The target is gp37, a Mu-like prophage protein from Neisseriaceae; the sequence used here may be just one domain of it. The binding site is a face of β-strands, bordered by a short helical stretch and several loops.

Target sequence: MKPNLLMILPILKNRLAEMPEIAHVQGVQELAQLTGEREIQPLDGTVYVVFDGSQPLTSSNSRLKQKKKRLSFSVILAKQFYGAEDVPHEDEAVGELLYAICAKLQGWQPVNDKKLPITTQPFDEVQALEPIYFDNFALYPLRFETEILSNYSGD

The starting binder is a helical miniprotein of 67 residues: MTEERKLIVALLIMVAAARADLRSEDGTGYYYRDEIIERAEDIFDNELDSMSDEEFKEFVEEFLNLL

Backbone model:
Amino acid sequence: MKPNLLMILPILKNRLAEMPEIAHVQGVQELAQLTGEREIQPLDGTVYVVFDGSQPLTSSNSRLKQKKKRLSFSVILAKQFYGAEDVPHEDEAVGELLYAICAKLQGWQPVNDKKLPITTQPFDEVQALEPIYFDNFALYPLRFETEILSNYSGD
Amino acid sequence: MTEERKLIVALLIMVAAARADLRSEDGTGYYYRDEIIERAEDIFDNELDSMSDEEFKEFVEEFLNLL
């Protein structure tokens, strides 16, 4: 199997999909296809996963074709609210789901099909952007980081 | 227009902002992300009702390619 900076994203999606509280898990790159399909995907209670980018870290031996990289992933909960009595920033059910997502991912180290780690560090929660509230829905972003060692020697 | 279009555009804005937050190099990356966000906000406010499904899909694809 060839190295792939995006190989963690499907594994993260599957990890979140194990949670029965999450209705759907989708990548952001798929949004254009979803808007054009005949069946409307439910957006309420959907978690969107995003690879936010990588940052190369300092290497102690540049003669090796290797680089440590910090990877960042956003996990964004979308929730719809259906009335004047809904208060998005005070919704305890949303708060419990956000906590459950953090509990599912904090300290988790993704593995390949052979149960071998594909990162050098487990997922660790970091500061995310603030929630965005609209009249009838809200987005609650979470962000996690991990670290990989990229080996450019290739086989 | 559905609430789904609004949610999708809001999500695209949030992703653009998250990527800009992670990377800063000479400040130029922030400027490009701001322009993308401003464009998406204008569409969110003014164009969603008039867009066909195909036009909206093309916008989403273009936005994702610019991220």

All structures and all effects on binding described here are computed predictions, not measurements.

The binder's first helix lies across the site. Its Leu7, Ala10, Leu11 and Met14 meet a hydrophobic patch that includes target Tyr48, Ile76, Phe134 and Leu139, while its third helix rests against target Leu31, Ala32 and Thr35. Substitutions are always in the binder, and the partners named for them are always in the target. Each variant is compared with the baseline, the best design up to that point.

For the Leu22Phe variant, we'd expect binding to be stronger than the starting design's. Leu22, late in the first helix, lies against target Asp52 and Ser72. Phenylalanine keeps both and adds Gly53, Ser54 and Gln55. A flat ring probably suits this stretch because glycine and serine leave the strand backbone accessible. This variant becomes the baseline.

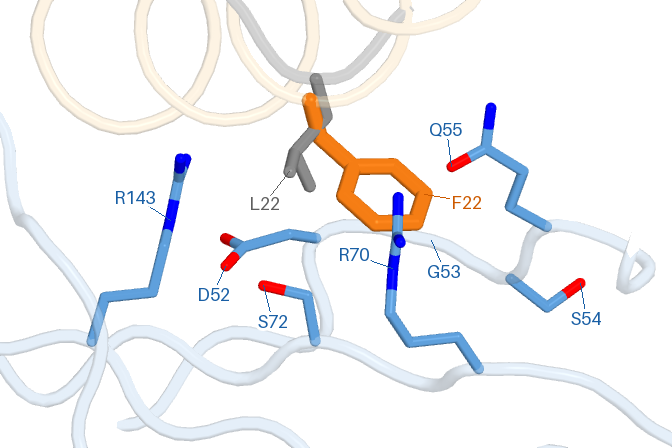
Leu22Phe near target Asp52, Gly53, Ser54, Gln55 and Ser72, with the old side chain gray, the new one orange and target residues blue. The close-ups each come from a single predicted structure, whose polar contacts are dashed; the description keeps to bonds found in a majority of the models.

Here Leu12Val/Leu64Phe/Leu67Ser lowers predicted binding. In the third helix, Phe64 keeps leucine's contact with target Val28 and adds Ala32. However, Val12 and Ser67 give up light contacts with Leu31 and Val28, and binder Leu7 loses target Phe134. The losses may outweigh the gain, though the three effects cannot be separated.

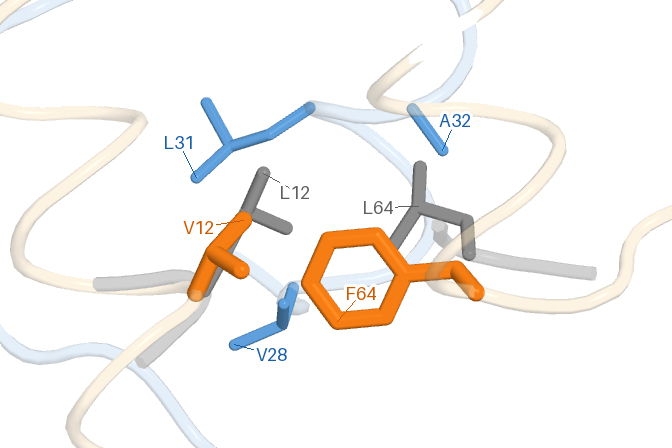
Leu64Phe and Leu12Val with target Val28, Leu31 and Ala32.

Leu12Ile is predicted to destabilize the complex. Both side chains only graze target Leu31, so the contacts do not explain the result. Isoleucine, like valine, branches at its β-carbon and may fit this helical position less comfortably.

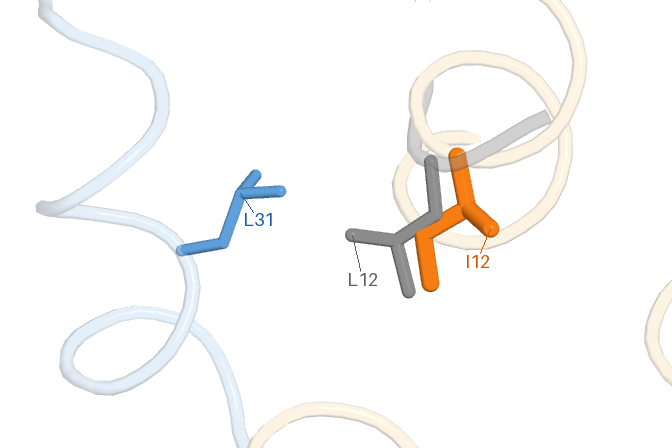
Leu12Ile beside target Leu31.

With Asp26Tyr, the binder's modelled hold is neither tighter nor looser. Asp26, in the loop after the first helix, brushes target Gln55. Tyrosine rests against that residue and hydrogen bonds to Arg70. Such contacts at the rim may add little because water competes for them. The baseline stands.

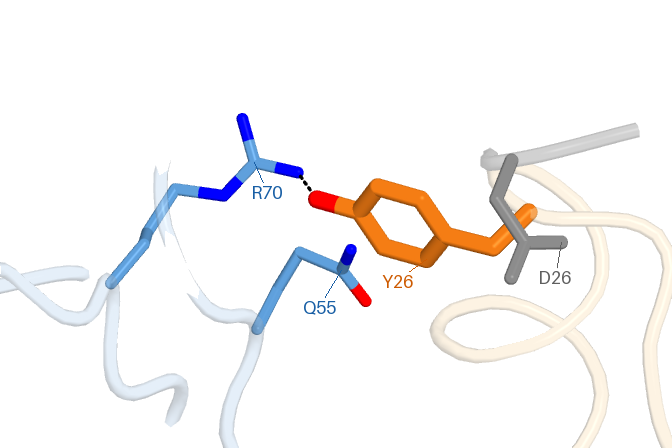
Asp26Tyr with target Gln55 and Arg70.

For Leu11Ala/Phe22Glu, predicted binding goes down sharply. The variant cannot be placed reliably on the target, so we can reason only from the old contacts. Alanine would remove most of the side chain facing Leu31, Tyr48 and Leu139, and glutamate would replace the ring with a negative charge beside Asp52. Either could be costly.

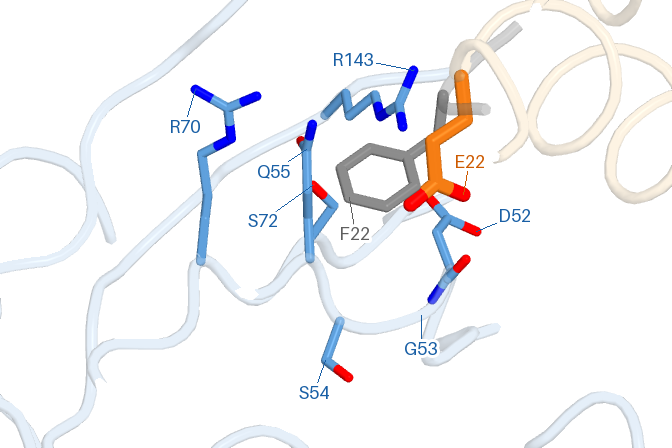
Phe22Glu with target Asp52, Gly53, Ser54, Gln55 and Ser72.

Given Glu4Phe/Leu11Met/Glu25Asn, computed binding drops. Phe4 trades glancing contacts with target Arg38 and Ile40 for packing against Leu34 and Leu43. Met11 keeps leucine's partners and adds Ile76, while Asn25 forfeits a loop salt bridge to Arg70. The lost charge pair or methionine's flexibility could contribute, but neither is tested alone.

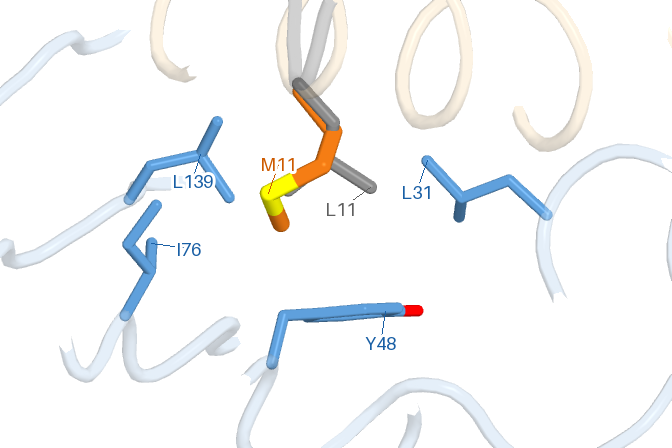
Leu11Met among target Leu31, Tyr48, Ile76 and Leu139.

For the Ile8Tyr/Ala18Lys/Phe22Tyr variant, we'd expect much weaker binding than the baseline's. No dependable arrangement of the complex emerges. In the baseline, Ile8 grazes target Thr35, Phe22 covers the strand around Gly53, and the backbone of Ala18 hydrogen bonds to Arg143. Lysine there would bring bulk and positive charge close to that arginine, a plausible but unproven source of trouble.

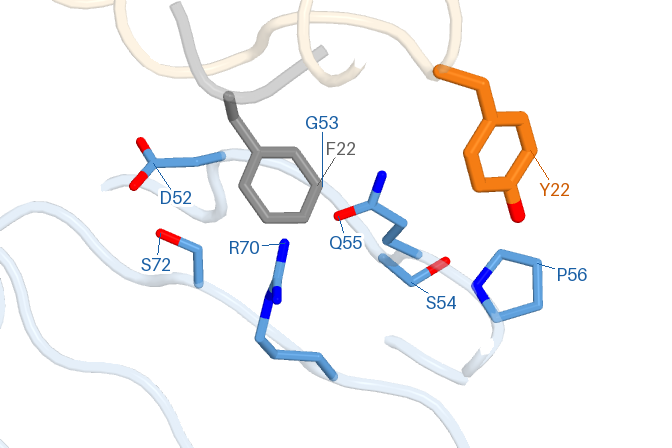
Phe22Tyr, overlaid on the baseline's pose, with target Asp52 through Pro56, Arg70 and Ser72.

Here Leu11Trp greatly lowers predicted binding. Leucine sits among target Leu31, Tyr48 and Leu139, whereas the tryptophan variant has no trustworthy bound position. This single substitution suggests that the space is too tight for a rigid double ring, however hydrophobic.

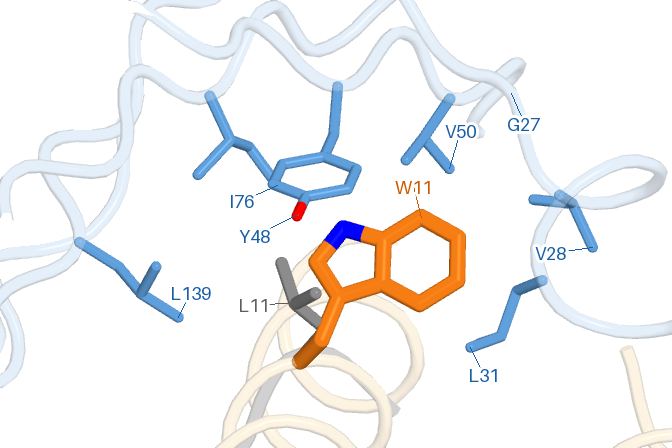
Leu11Trp with target Val28, Leu31, Tyr48, Val50, Ile76 and Leu139.

Met14Leu/Phe22Leu is expected to destabilize the complex. Leu14 retains methionine's contacts with target Ile76, Ile132, Leu139 and Pro141 and adds Leu129. Leu22 loses Ser54 and Gln55. Since this undoes the earlier gain, the missing ring is the likelier cause, and leucine's merit at position 14 remains open.

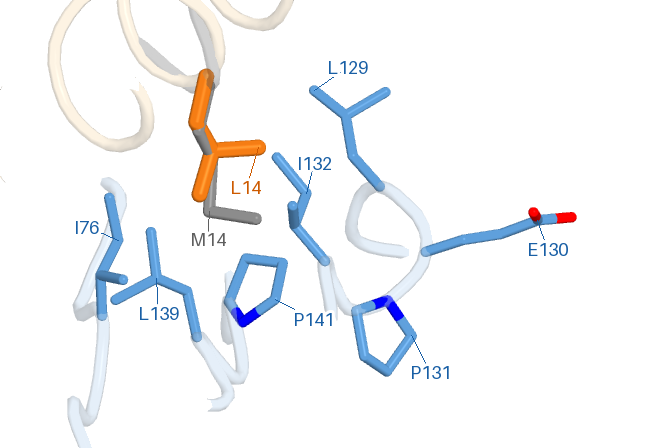
Met14Leu with target Ile76, Leu129, Ile132, Leu139 and Pro141.

With Glu4Arg/Arg19Lys/Arg23Tyr, the predicted hold on the target is far tighter. Where Glu4 only skimmed a target loop, arginine hydrogen bonds to the backbone of Glu39 and Gln41 and lies against Leu43. Lys19 preserves arginine's hydrogen bond to the Phe51 backbone and its contact with Asp52. Arg23 had no consistent partner, but tyrosine covers Gly53 and hydrogen bonds to the Ser54 backbone.

Both ends of the helix now engage backbone groups left available by the target, which may explain the gain, although no single substitution can take the credit. All three enter the baseline.

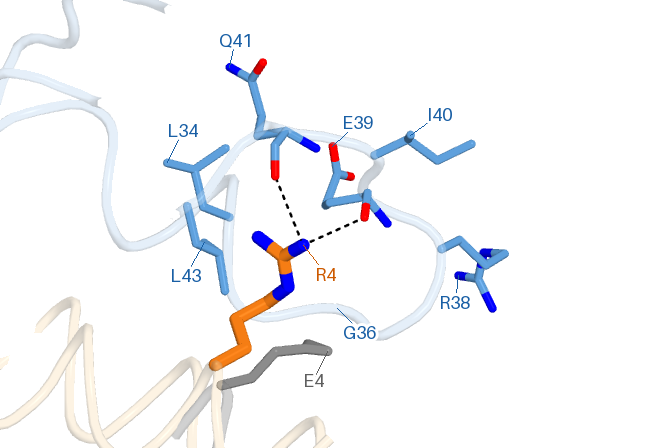
Glu4Arg with target Glu39, Ile40, Gln41 and Leu43.

For Glu3Lys/Leu11Val/Phe22Tyr, modelled binding stays put. Lys3 turns marginal contacts into packing against target Leu43 and Phe137. Val11 keeps Tyr48 and Leu139 but loses Leu31 and Ile76. Tyr22 covers much the same surface as phenylalanine and hydrogen bonds to the backbone of Gly53, Gln55 and Arg70, while binder Glu25 loses its salt bridge to Arg70. Gains and losses may cancel. Tyrosine can evidently fit at position 22, but the baseline is kept.

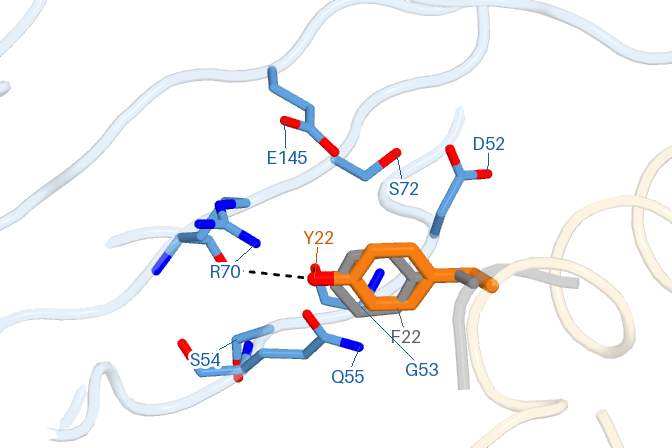
Phe22Tyr with target Gly53, Ser54, Gln55, Arg70 and Ser72.

Given Met1Glu/Ala10Met/Tyr23His, predicted binding stays level. Position 1 remains at the fringe, and Met10 touches target Phe134 just as alanine does. His23 loses tyrosine's packing on Gly53 and its hydrogen bond to Ser54, while binder Glu3 gains a hydrogen bond to target Gln80. Tyr23 thus seems dispensable in this combination. Nothing is carried forward.

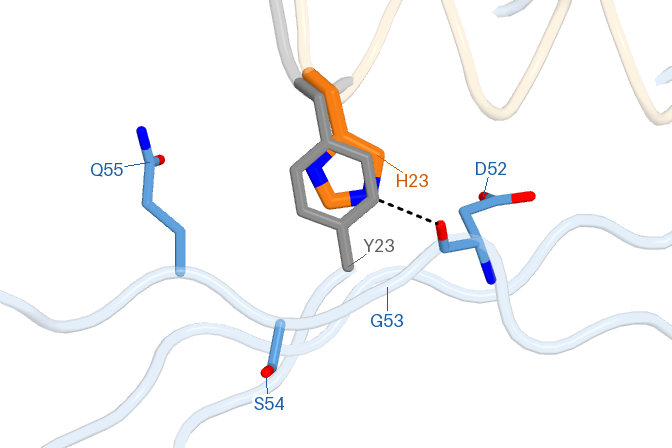
Tyr23His beside target Asp52, Gly53, Ser54 and Gln55.

For the Leu11Met/Phe56Tyr variant, we'd expect binding to be far weaker than the baseline's. Met11 has the same partners as leucine, but Tyr56, in the third helix, loses phenylalanine's contact with target Thr35. Farther away, binder Phe22 loses its backbone hydrogen bond to Gln55, and Glu25 its salt bridge. The binder may be seated differently. Both Met11 variants fare worse, though each carries other substitutions.

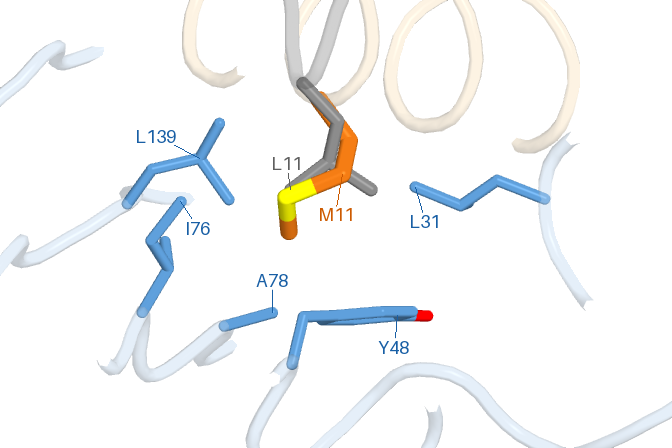
Leu11Met with target Leu31, Tyr48, Ile76, Ala78 and Leu139.

Here Met1Pro/Leu11Val raises predicted binding. Proline gives up methionine's faint contact with target Glu37, and Val11 again keeps only Tyr48 and Leu139. Nearby, however, binder Leu7 gains target Ala78, and Glu3 gains Leu43 and a hydrogen bond to Gln80. The Leu7 contact appears in both Val11 variants, suggesting that a compact side chain lets the helix settle closer, though proline may also contribute. The pair joins the baseline despite the loss of Glu25's salt bridge.

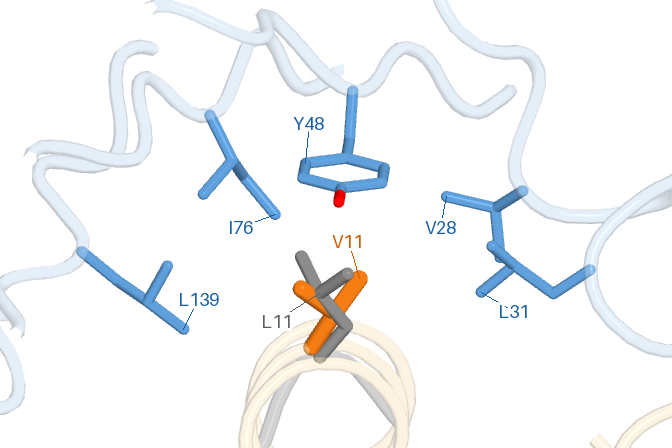
Leu11Val with target Val28, Leu31, Tyr48, Ile76 and Leu139.

Leu7Tyr/Ala10Gly/Ser24Pro is predicted to destabilize the complex severely. Tyr7 hydrogen bonds to target Gln80 but abandons leucine's contacts with Ala78, Phe134 and Leu139. Gly10 hardly reaches Phe134, which alanine packed against, and position 24 has no stable partner before or after. One polar contact probably cannot repay the lost hydrophobic packing, and glycine may also loosen the helix.

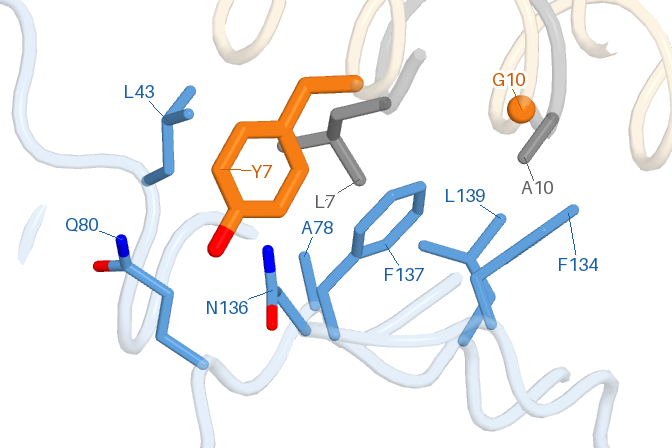
Leu7Tyr and Ala10Gly with target Leu43, Ala78, Gln80, Phe134, Phe137 and Leu139.

With Glu25Ile, the computed hold is looser. Neither residue at this loop position makes a lasting target contact, so there is no direct explanation. Distant binder Glu3 loses Leu43, Gln80 and Phe137, while Lys6 and Ala10 gain Phe137, hinting at a small shift of the helix.

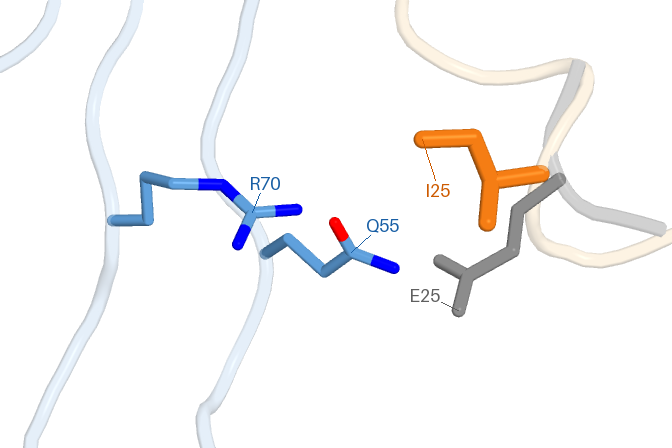
Glu25Ile near target Gln55 and Arg70.

The best design overall carries Met1Pro/Glu4Arg/Leu11Val/Arg19Lys/Leu22Phe/Arg23Tyr. It is predicted to bind far better than the starting design, and its interface is modelled with confidence.

Final sequence: PTERRKLIVAVLIMVAAAKADFYSEDGTGYYYRDEIIERAEDIFDNELDSMSDEEFKEFVEEFLNLL

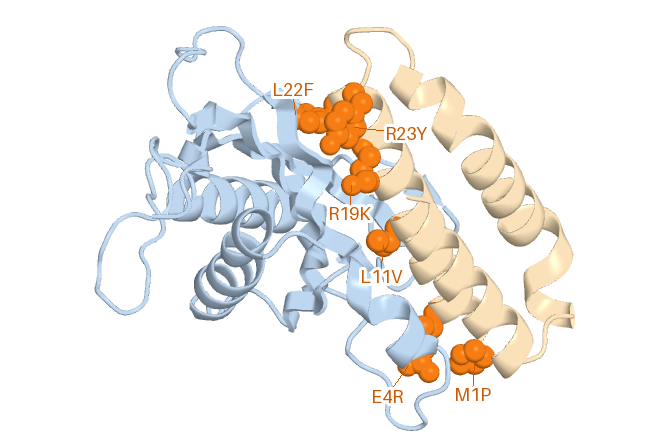
The final complex, with the target pale blue, the binder pale orange and side chains that differ from the start as orange spheres.

Against this target, the predictions favor a helix with modestly sized hydrophobic residues at its center: Leu7 against target Ala78, Phe134 and Leu139, Val11 against Tyr48 and Leu139, and Met14 against Ile76, Ile132 and Pro141. Position 22 favors an aromatic ring over the strand around target Gly53. The best design also has Arg4 against target Leu43, Lys19 and Tyr23 bonding to the strand backbone, Ala18 and Asp21 engaging Arg143, and Phe56, Val60 and Leu64 covering the target's helical stretch.

The predictions argue against tryptophan at position 11 and isoleucine at 12 or 25. Less certainly, since these substitutions came in combinations, they disfavor alanine or methionine at 11, tyrosine at 7 or 56, glycine at 10, lysine at 18 and glutamate at 22. Throughout, a good fit of the whole helix appears to matter more than extra contacts from any one side chain.